Target, a DUF4189 domain-containing protein from Pseudomonadota: MRESRYGAVAVYFTNGLWDSRKMFASVHGINSVQRARQMALQACNRKSGRTCKIYFDYGNQCASVVMGQSSQGLEGFPGLSTQRGQAALDAMQKCLAANAKGCEFVMQEECSLPIY
Starting binder, an antibody Fv made of a VH and a VL chain: VH: QVQLQQSDAELVKPGASVKISCKASGYNLIFSQMHWVKQKPEQGLEWIGYIDFFDDVTKYNEKFKGKATLTADKSSSTAYMQLNSLTSEDSAVYFCKMNSQGYWGQGTTLTVSS VL: DIVMTQSQKFMSTSLGNRVSVTCKASQNVRNRVAWFQQKPGQSPKTLIYSASSRASGVPDRFTGSGSGTDFTLTINNVQSEDLAEYFCQQAYSVPLTFGGGTKLEIK

The two are predicted to dock like this:
């Protein structure tokens, strides 16, 4: 019987005009999306000492996040895939396709794949 | 791609208030600010302030404190600017702008007339 | 407040020429300068951000240069559609401030 697994990513972000601070925390492999979200927020709040917010959640997939600088400012590019290794590639490809500068991972690939 | 759609032109009487909206589409706004700019005919551009979509923190040009109030509704991706105690000096075109150097909305003309 | 000064209010040129619009900041703003184009009856359009980075869709005949206090927008091979007013803006500190604008006329 297939059992779903979930992850969530929480962020604290302050954006000055030319200086920003960002802090990410994530959890993966959780059996409830609500628990994943709560755990990600708690981890992010502890790590940052601030009140974080959910950036996104995901299920039965791997996830990664790249950030880069475009004419719109600092942008995040989540990558998702059911195949290991492909979420990181997806995130980077999205950043490069947006012609953003300084594309760098802020969340290495993590997987919340189903358990059989 | 971000698109900014502002509310329609307003004709109002002195002393009234008006609330101008700016709806963003095409991107997750958690890392974004909405800036507001005033332009009067034959005059330059004046920065009013911004609101940060992450935490609703606002910064105001001191000139506009008490005149303008910036709010945001993250669920609708919409920022608002309320202008209070309107006078003829408030007649202008008002723009929203995504972040400090990003895209501009189409503008909302405000006419304050007796 | 940081004052952004565009010393020329009007400039006139011919098609195909090169023009330079200048902007001086009253203090160091690093590279936190944008250039906007505003055609009559339209909203401003971002041309240059971070002093020298061209915004998406902007022709490469528009270039930005400078850092610190002295900034230049250069328009090479001026076209008829470049009839507009050009503004600089600093985004280094609040309040954000704009230059007074430079109107470009094309003979």
């Amino acid at each position: 019987m297939r059992e779903s697994r979930y992850g969530a990513v929480a962020v604290y972000f302050t954006n000055g005009l030319w200086d920003s601070r960002k802090m990410f925390a994530s959890v993966h492999g959780i059996n409830s999306v609500q628990r994943a979200r709560q755990m990600a927020l708690q981890a992010c709040n502890r790590k940052s000492g601030r009140t974080c917010k959910i950036y996104f959640d995901y299920g039965n997939q791997c996830a990664s996040v790249v950030m880069g600088q475009s004419s719109q400012g600092l942008e995040g590019f989540p990558g998702l895939s059911t195949q290991r290794g492909q979420a990181a590639l997806d995130a980077m490809q999205k950043c490069l396709a947006a012609n953003a500068k300084g594309c760098e991972f802020v969340m290495q690939e993590e997987c919340s794949l189903p358990i059989y | 791609q971000v698109q900014l759609q502002q509310s329609d032109a307003e004709l109002v009487k002195p002393g009234a208030s008006v609330k101008i909206s700016c709806k963003a589409s095409g991107y997750n706004l958690i890392f974004s600010q909405m800036h507001w700019v005033k332009q009067k005919p034959e005059q330059g551009l004046e920065w009013i302030g911004y609101i940060d979509f992450f935490d609703d923190v606002t910064k105001y040009n001191e000139k506009f404190k008490g005149k303008a109030t910036l709010t945001a509704d993250k669920s609708s991706s919409t920022a608002y600017m309320q202008l209070n105690s309107l006078t003829s000096e408030d007649s202008a075109v008002y723009f929203c702008k995504m972040n400090s150097q990003g895209y501009w909305g189409q503008g909302t003309t405000l006419t304050v007339s007796s | 407040d940081i004052v952004m000064t565009q010393s020329q209010k009007f400039m006139s040129t011919s098609l195909g020429n090169r023009v330079s619009v200048t902007c001086k900041a009253s203090q160091n703003v690093r590279n936190r300068v944008a250039w906007f184009q505003q055609k009559p009856g339209q909203s401003p359009k971002t041309l240059i951000y971070s002093a020298s980075s061209r915004a998406s869709g902007v022709p490469d005949r528009f270039t930005g240069s400078g850092s610190g206090t002295d900034f230049t927008l250069t328009i090479n091979n001026v076209q008829s559609e470049d009839l507009a007013e050009y503004f600089c803006q600093q985004a280094y500190s609040v309040p954000l401030t704009f230059g007074g604008g430079t109107k470009l006329e094309i003979k």

The site on the target is part strand, part loop. The strand residues are V11, Y12, F13, T14, N15, F24, K53, I54, Y55, M67, Q69, L74 and G76. The loop residues are G16, L17, W18, T51, S70, S71, Q72, N99 and K101. Residues are numbered straight along each chain, so antibody numbering schemes do not apply.

At the start, VH covers the greasy part of the site. F31 in CDR-H1 sits against target V11, F13, F24, Y55 and M67, and F54 in CDR-H2 lies over V11, Y12, F13 and K53. CDR-H3 reaches Q72. VL covers the loops: R32 and Y92 meet W18, V94 and L96 meet L17, and framework residue Y49 rests on S70 and S71.

Both the structures and the binding changes described here are a computational model's predictions; nobody has observed them in an experiment. Each trial is compared with the running best, which at first is the starting binder. Try answering each question before reading on.

Q: Trial 1. Would the swaps VH Q33->P and VH F54->I, made together, be a step backward for this binder?

A: Yes, predicted binding worsens by a large margin, and the running best stays as it is. In CDR-H1, the Q33 side chain hydrogen-bonds to the backbone of target N15. In CDR-H2, F54 covers V11, Y12, F13 and K53, and its own backbone bonds to K53. The model cannot place the variant reliably, so its new contacts are unknown. A likely reason is that proline has no side-chain group to replace glutamine's hydrogen bond, while isoleucine lacks phenylalanine's flat ring. The trial does not separate the two effects.

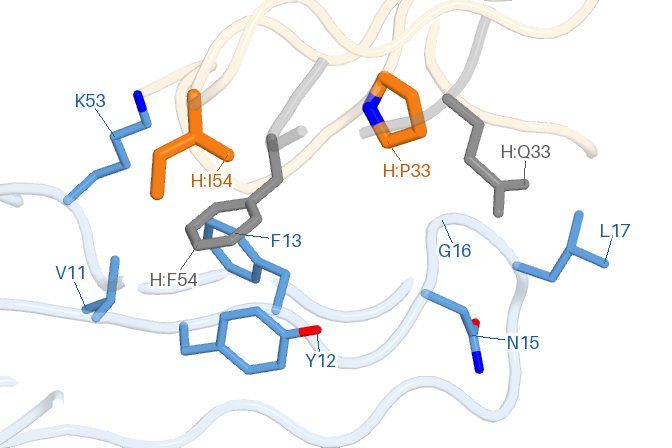
VH F54->I and VH Q33->P near target V11, Y12, F13, N15, G16, L17 and K53, with the old side chains gray, the new ones orange and the target's residues blue. The close-ups each come from a single predicted structure, whose polar contacts are dashed; the discussion ignores those that don't recur across predictions.

Q: Trial 2. Would VL S93->P with VL V94->L help or hurt the interaction with the target?

A: Hurt, by the model's estimate, and plainly so; the running best is unchanged. Both residues are in CDR-L3, where V94 rests against target L17 and S93 only grazes it. In the variant neither position keeps a steady contact. Losses spread to their neighbours too: R32 and Y92 lose their hydrogen bonds to the W18 backbone and to W18, and L96 leaves L17. Proline's rigidity may disturb the loop, though the leucine could share the blame.

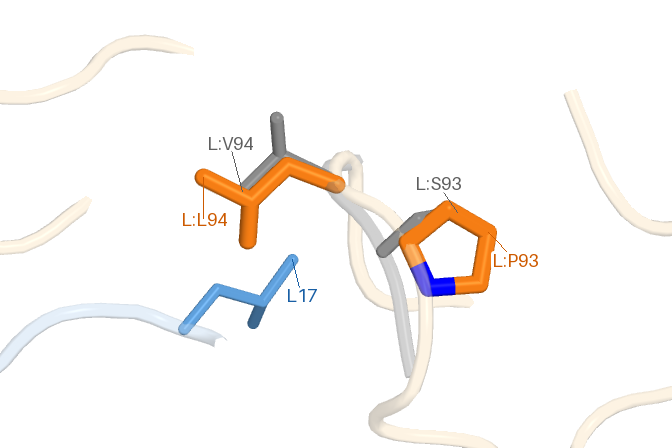
VL V94->L and VL S93->P near target L17, with the old binder laid onto the new pose.

Q: Trial 3. What are VH F53->H and VL S53->N likely to do to binding?

A: Likely nothing; the prediction is about level, and neither swap is carried forward. VH F53, in CDR-H2, has no steady partner on the target, and H53 manages only a light touch on K53. In CDR-L2, S53 has a slight contact with target K101, which N53 turns into a fuller one. Elsewhere VH N28 gains a hydrogen bond to the backbone of Y55 and VH F31 reaches G76, but VL V94 loses L17. Gains and losses may simply offset each other.

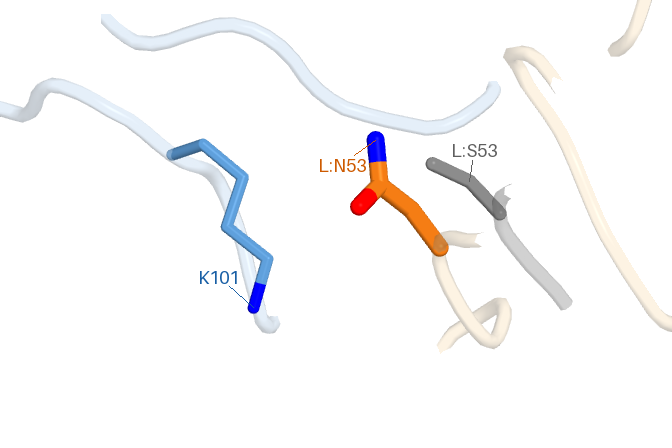
VL S53->N near target K101.

Q: Trial 4. Is the VL Y49->E variant predicted to bind the target more strongly?

A: No, it appears to bind far more weakly, and the running best stands. Y49 is a framework residue whose ring rests on target S70 and S71. Glutamate is smaller, charged and has no ring to lay there, which probably explains the loss. The model gives no dependable position for the variant, so what E49 would touch instead cannot be said.

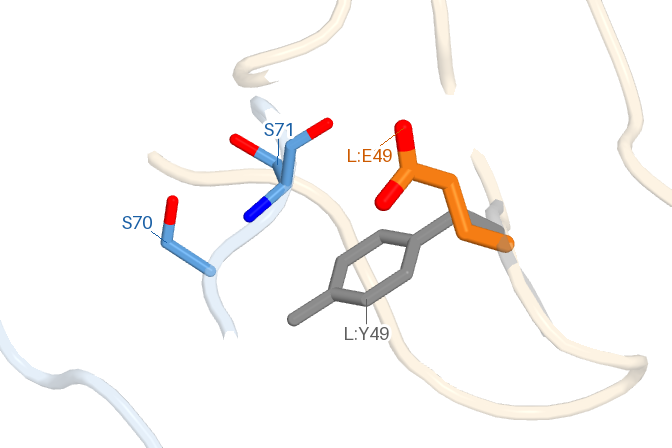
VL Y49->E near target S70 and S71, with the variant laid onto the earlier design's pose.

Q: Trial 5. Would VH N28->W be a step backward for this binder?

A: Yes, a large one by prediction, and the running best does not change. N28, in CDR-H1, makes only a glancing contact with target Y55. That might look like spare room for a big aromatic, but the model finds no trustworthy arrangement with W28 in place. Tryptophan is much bulkier than asparagine, so crowding is a reasonable inference.

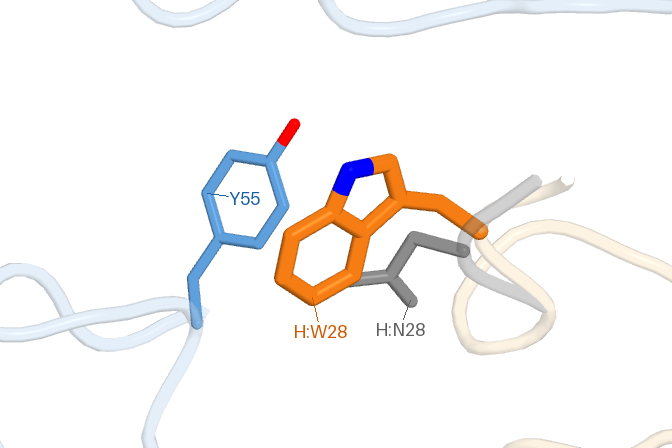
VH N28->W near target Y55.

Q: Trial 6. Would VH D52->N help or hurt the interaction with the target?

A: Help, according to the model, and N52 is carried forward in a new running best. This CDR-H2 residue sits at the edge of target N15, with equally light contact before and after. What changes is nearby: the side chain of VH Q33 gains a hydrogen bond to the backbone of G16. Asparagine is close to aspartate in size but carries no charge, and a neutral group may suit this spot better.

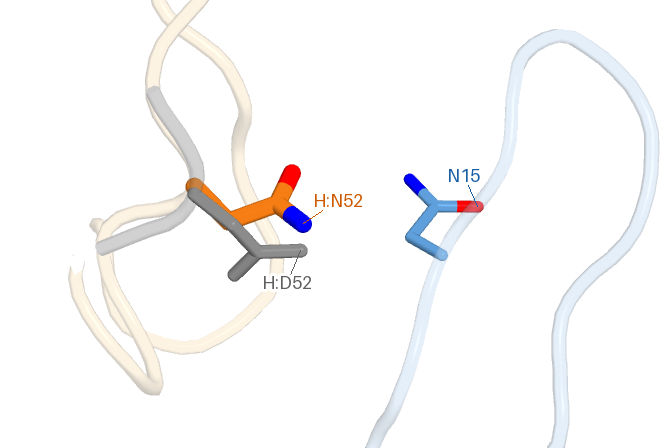
VH D52->N near target N15.

Q: Trial 7. What are VH Y27->F and VH Y50->D likely to do to binding?

A: Likely diminish it, by a plain amount, so the running best keeps both tyrosines. In CDR-H1, Y27 lies against target Q72 and E75 and hydrogen-bonds to E75 and to the backbone of L74. F27 has no hydroxyl and keeps only a faint contact with Q72. In CDR-H2, Y50 covers L17, while D50 finds no steady partner; a small charged group is a poor match for leucine. VH I30 gains V11, but VH Q33 loses its bond to G16 and VL V94 loses L17. The two swaps' shares cannot be told apart.

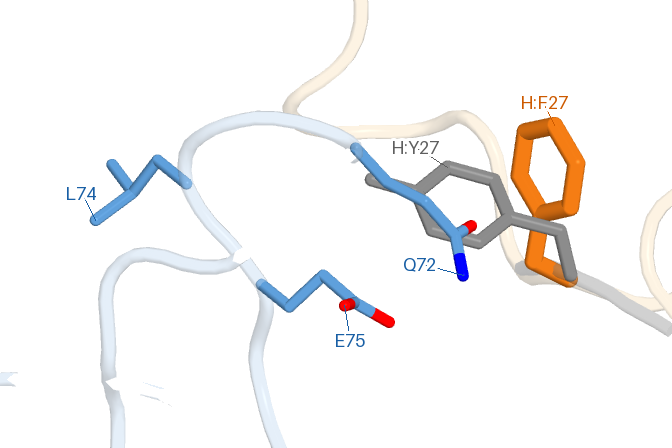
VH Y27->F near target Q72, L74 and E75.

Q: Trial 8. Is the VL R32->Y variant predicted to bind the target more strongly?

A: No, it appears to bind much more weakly, and the running best stays put. R32, in CDR-L1, lies against target W18. Tyrosine could in principle stack on tryptophan, yet the model finds no reliable placement for this variant. The swap removes a long, positively charged side chain, which may be what the spot misses, but without new contacts to read, that remains a guess.

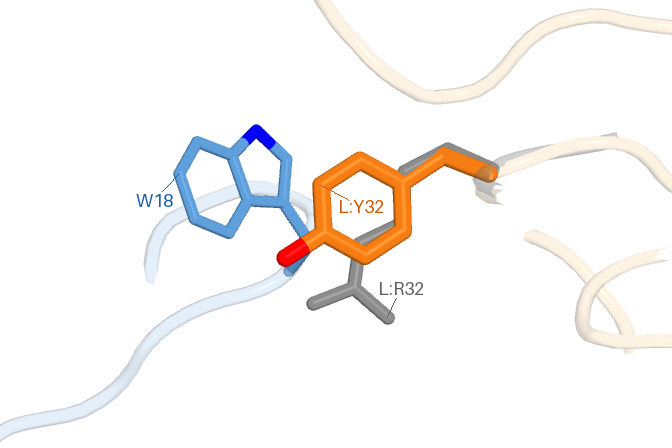
VL R32->Y near target W18, with the variant laid onto the earlier design's pose.

Q: Trial 9. Would VL S53->N, this time alone, be a step backward for this binder?

A: No, more like standing still in the prediction, and the swap is not kept. As in trial 3, N53 rests more fully on target K101 than S53 does. VH I30 also gains V11, the VL Y49 side chain bonds to the backbone of N99, and the backbone of VL R54 bonds to N99. These extra contacts bring no predicted gain, a reminder that counting contacts is not the same as estimating strength.

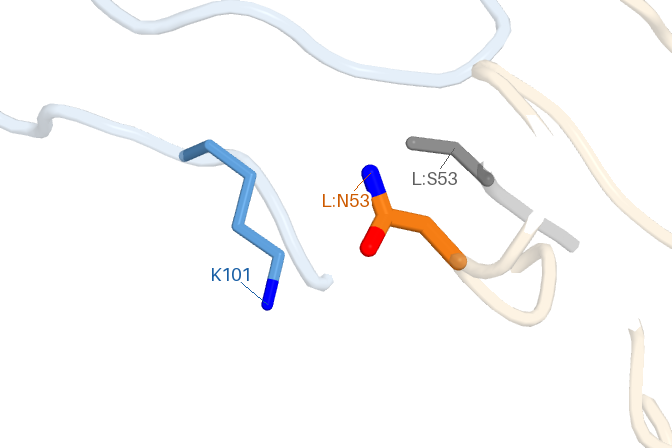
VL S53->N near target K101.

Q: Trial 10. Would VL R32->K help or hurt the interaction with the target?

A: Neither, really; the model puts it level with the running best, which keeps R32. K32 still lies against target W18, and VL Y49 and R54 gain the same hydrogen bonds to N99 seen in trial 9. Lysine, like arginine, is long and positively charged, which probably explains why it is tolerated here when tyrosine alone is not.

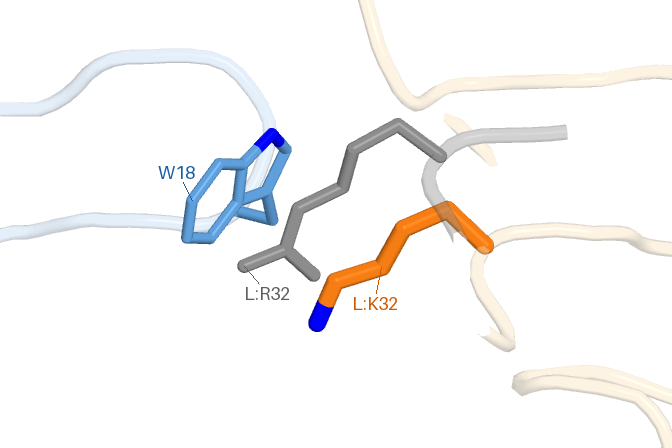
VL R32->K near target W18.

Q: Trial 11. What are VH F54->V and VL S53->G likely to do to binding?

A: Likely diminish it, and heavily; the running best is unchanged. F54 covers target V11, Y12, F13 and K53, while VL S53 only brushes K101. The variant has no dependable modelled position. Valine is smaller than phenylalanine and has no ring, so poorer cover over the greasy patch is the likelier cause. Still, S53->G came along with it and was not tested alone.

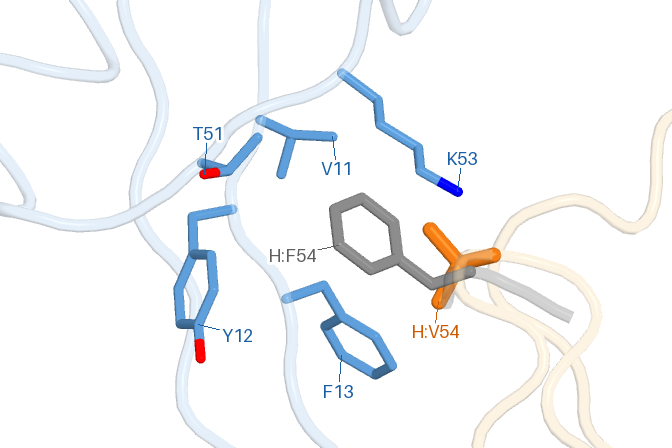
VH F54->V near target V11, Y12, F13, T51 and K53, with the variant laid onto the earlier design's pose.

Q: Trial 12. Is the variant with VL R32->Y and VL Y49->R predicted to bind the target more strongly?

A: No, it appears to bind more weakly, and the running best holds. Here the model does place the binder: Y32 lies against target W18, and R49 stays beside S71 while its side chain hydrogen-bonds to the backbone of S70. On paper little is lost, so the contacts do not explain the drop. It does show that touching the right residues is not enough.

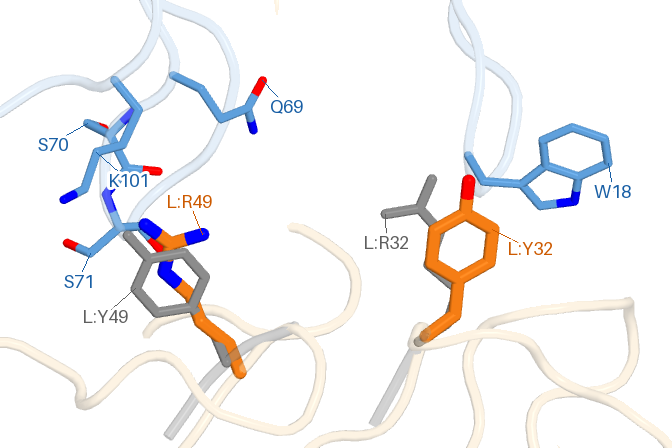
VL Y49->R and VL R32->Y near target W18, Q69, S70, S71 and K101.

Q: Trial 13. Would VH Q101->S with VL S53->N be a step backward for this binder?

A: No, a step forward in the prediction, and both swaps join the running best beside VH N52. In CDR-H3, Q101 only skims target S71, whereas the S101 side chain hydrogen-bonds to the S71 backbone. N53 again settles on K101, with the same added contacts at V11 and N99 as in trial 9. Since S53->N alone was neutral on this same background, the gain points to Q101->S, or to the two acting together.

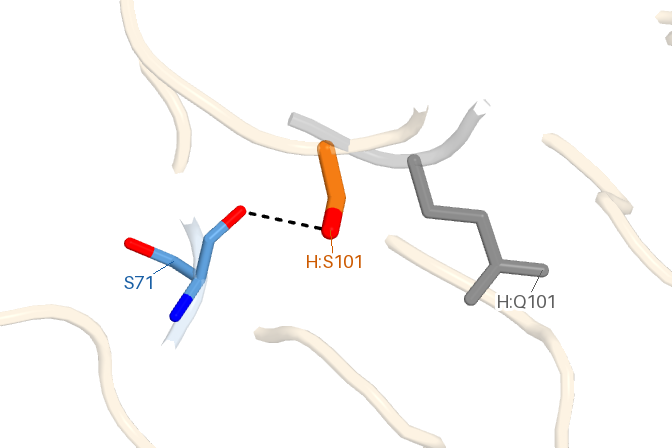
VH Q101->S near target S71.

Q: Trial 14. Would VH N99->G with VL R32->K help or hurt the interaction with the target?

A: Help, the model predicts, and both swaps are carried forward. This happens despite visible losses. In CDR-H3, the N99 side chain hydrogen-bonds to the backbone of target Q72 and rests against that residue; G99 merely grazes it. VH S101 also loses its bond to S71. K32 stays against W18. The contacts do not explain the improvement. R32->K was neutral alone in trial 10, which hints at N99->G, but that test used an earlier running best.

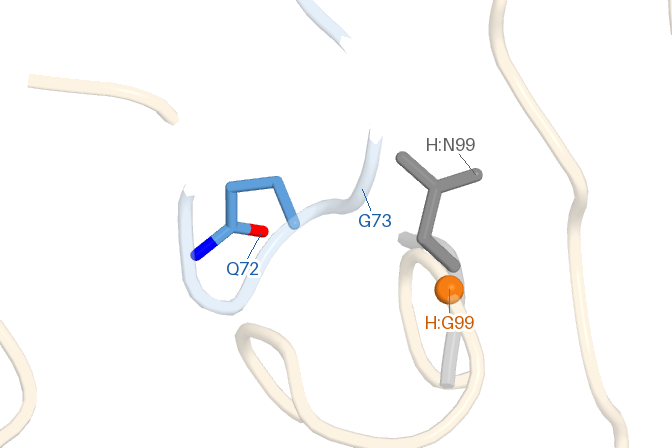
VH N99->G near target Q72 and G73.

Q: Trial 15. What are VL Y49->N and VL Y92->I likely to do to binding?

A: Likely diminish it, by a wide margin, so both tyrosines stay in the running best. Y49 rests on target S70 and S71; Y92, in CDR-L3, lies against W18 and also bonds to it through its backbone. No reliable arrangement emerges for the variant. Both swaps remove an aromatic ring from the interface, a plausible cause, though either one might account for most of the damage.

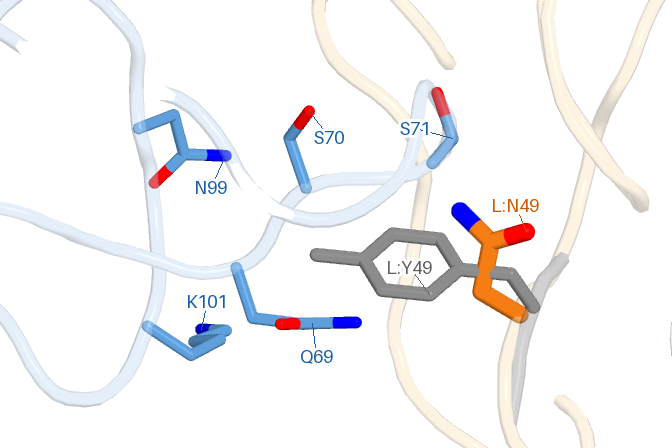
VL Y49->N near target Q69, S70, S71, N99 and K101, with the variant laid onto the earlier design's pose.

Q: Trial 16. Is the variant with VH Y50->I and VL K32->M predicted to bind the target more strongly?

A: No, it appears to bind far more weakly, and the running best remains. Y50 covers target L17 and K32 lies against W18. Isoleucine is greasy but has no ring, and methionine is long but has no charge; either lack could matter. The model cannot settle the variant's position, so the trial leaves the two unseparated.

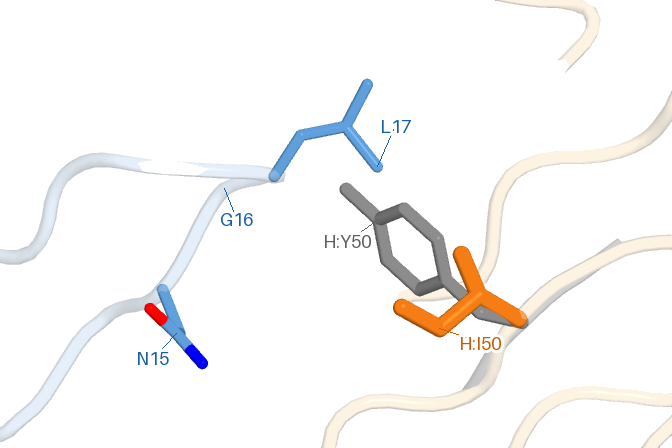
VH Y50->I near target N15, G16 and L17, with the variant laid onto the earlier design's pose.

Q: Trial 17. Would VH F31->H with VH G99->Y be a step backward for this binder?

A: Yes, predicted binding falls sharply, and the running best stays as it was. F31 sits among target V11, F13, F24, Y55, M67 and G76, a mostly greasy setting where the more polar histidine is probably a poor fit. G99 only skims Q72, and tyrosine is far larger there. With no dependable placement, the damage cannot be divided between them.

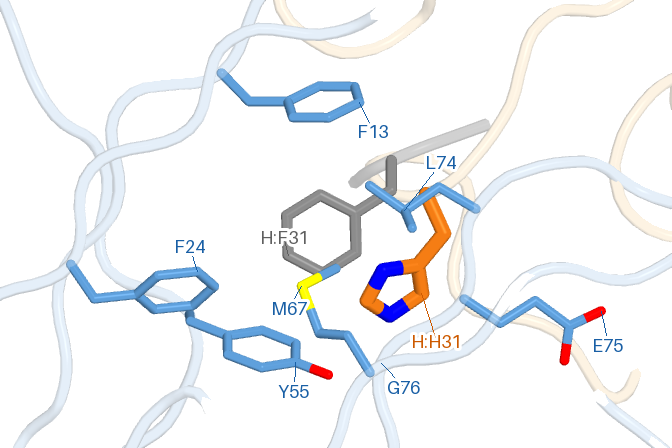
VH F31->H near target F13, F24, Y55, M67, L74, E75 and G76, with the variant laid onto the earlier design's pose.

The overall best is the trial 14 design, predicted to bind far more strongly than the starting binder. It carries VH D52->N, N99->G and Q101->S, and VL R32->K and S53->N: VH: QVQLQQSDAELVKPGASVKISCKASGYNLIFSQMHWVKQKPEQGLEWIGYINFFDDVTKYNEKFKGKATLTADKSSSTAYMQLNSLTSEDSAVYFCKMGSSGYWGQGTTLTVSS VL: DIVMTQSQKFMSTSLGNRVSVTCKASQNVRNKVAWFQQKPGQSPKTLIYSASNRASGVPDRFTGSGSGTDFTLTINNVQSEDLAEYFCQQAYSVPLTFGGGTKLEIK

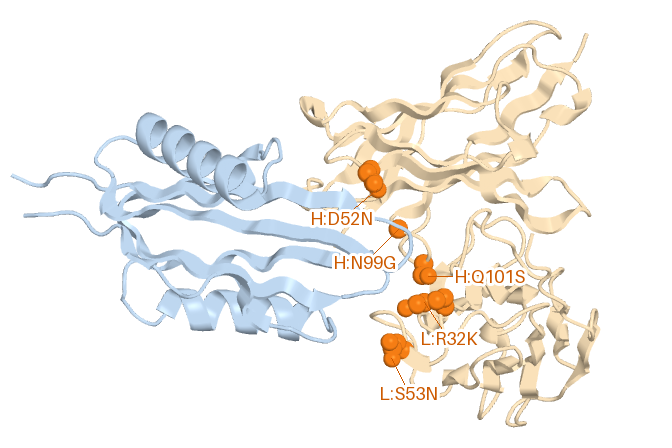
The whole final complex, with the target pale blue, the binder pale orange and the side chains that differ from the start shown as orange spheres.

What does this target want from a binder? The predictions favor aromatic cover over the greasy strands. VH F31 and F54 supply it, and every replacement tried there came with a large loss, though always in a pair. VH Y50 over L17 looks similar: aspartate and isoleucine both failed, again in pairs.

On the loops, keep tyrosine at VL 49. Glutamate alone was heavily penalized, and arginine and asparagine also lost in pairs. At VL 32, facing W18, favor a long, positive side chain: arginine and lysine came out level, tyrosine lost both alone and paired, and methionine lost in a pair. Leave VL Y92, S93 and V94 alone, since the paired swaps there did badly. VL 53 accepts serine or asparagine.

Around the VH loops, the predictions favor neutral asparagine over aspartate at 52, and nothing as bulky as tryptophan at 28. Serine at 101 and glycine at 99 look favorable, with less certainty because each arrived with a partner. One loose end is VH K74, which sits near target K53 with the same charge; no trial tested it.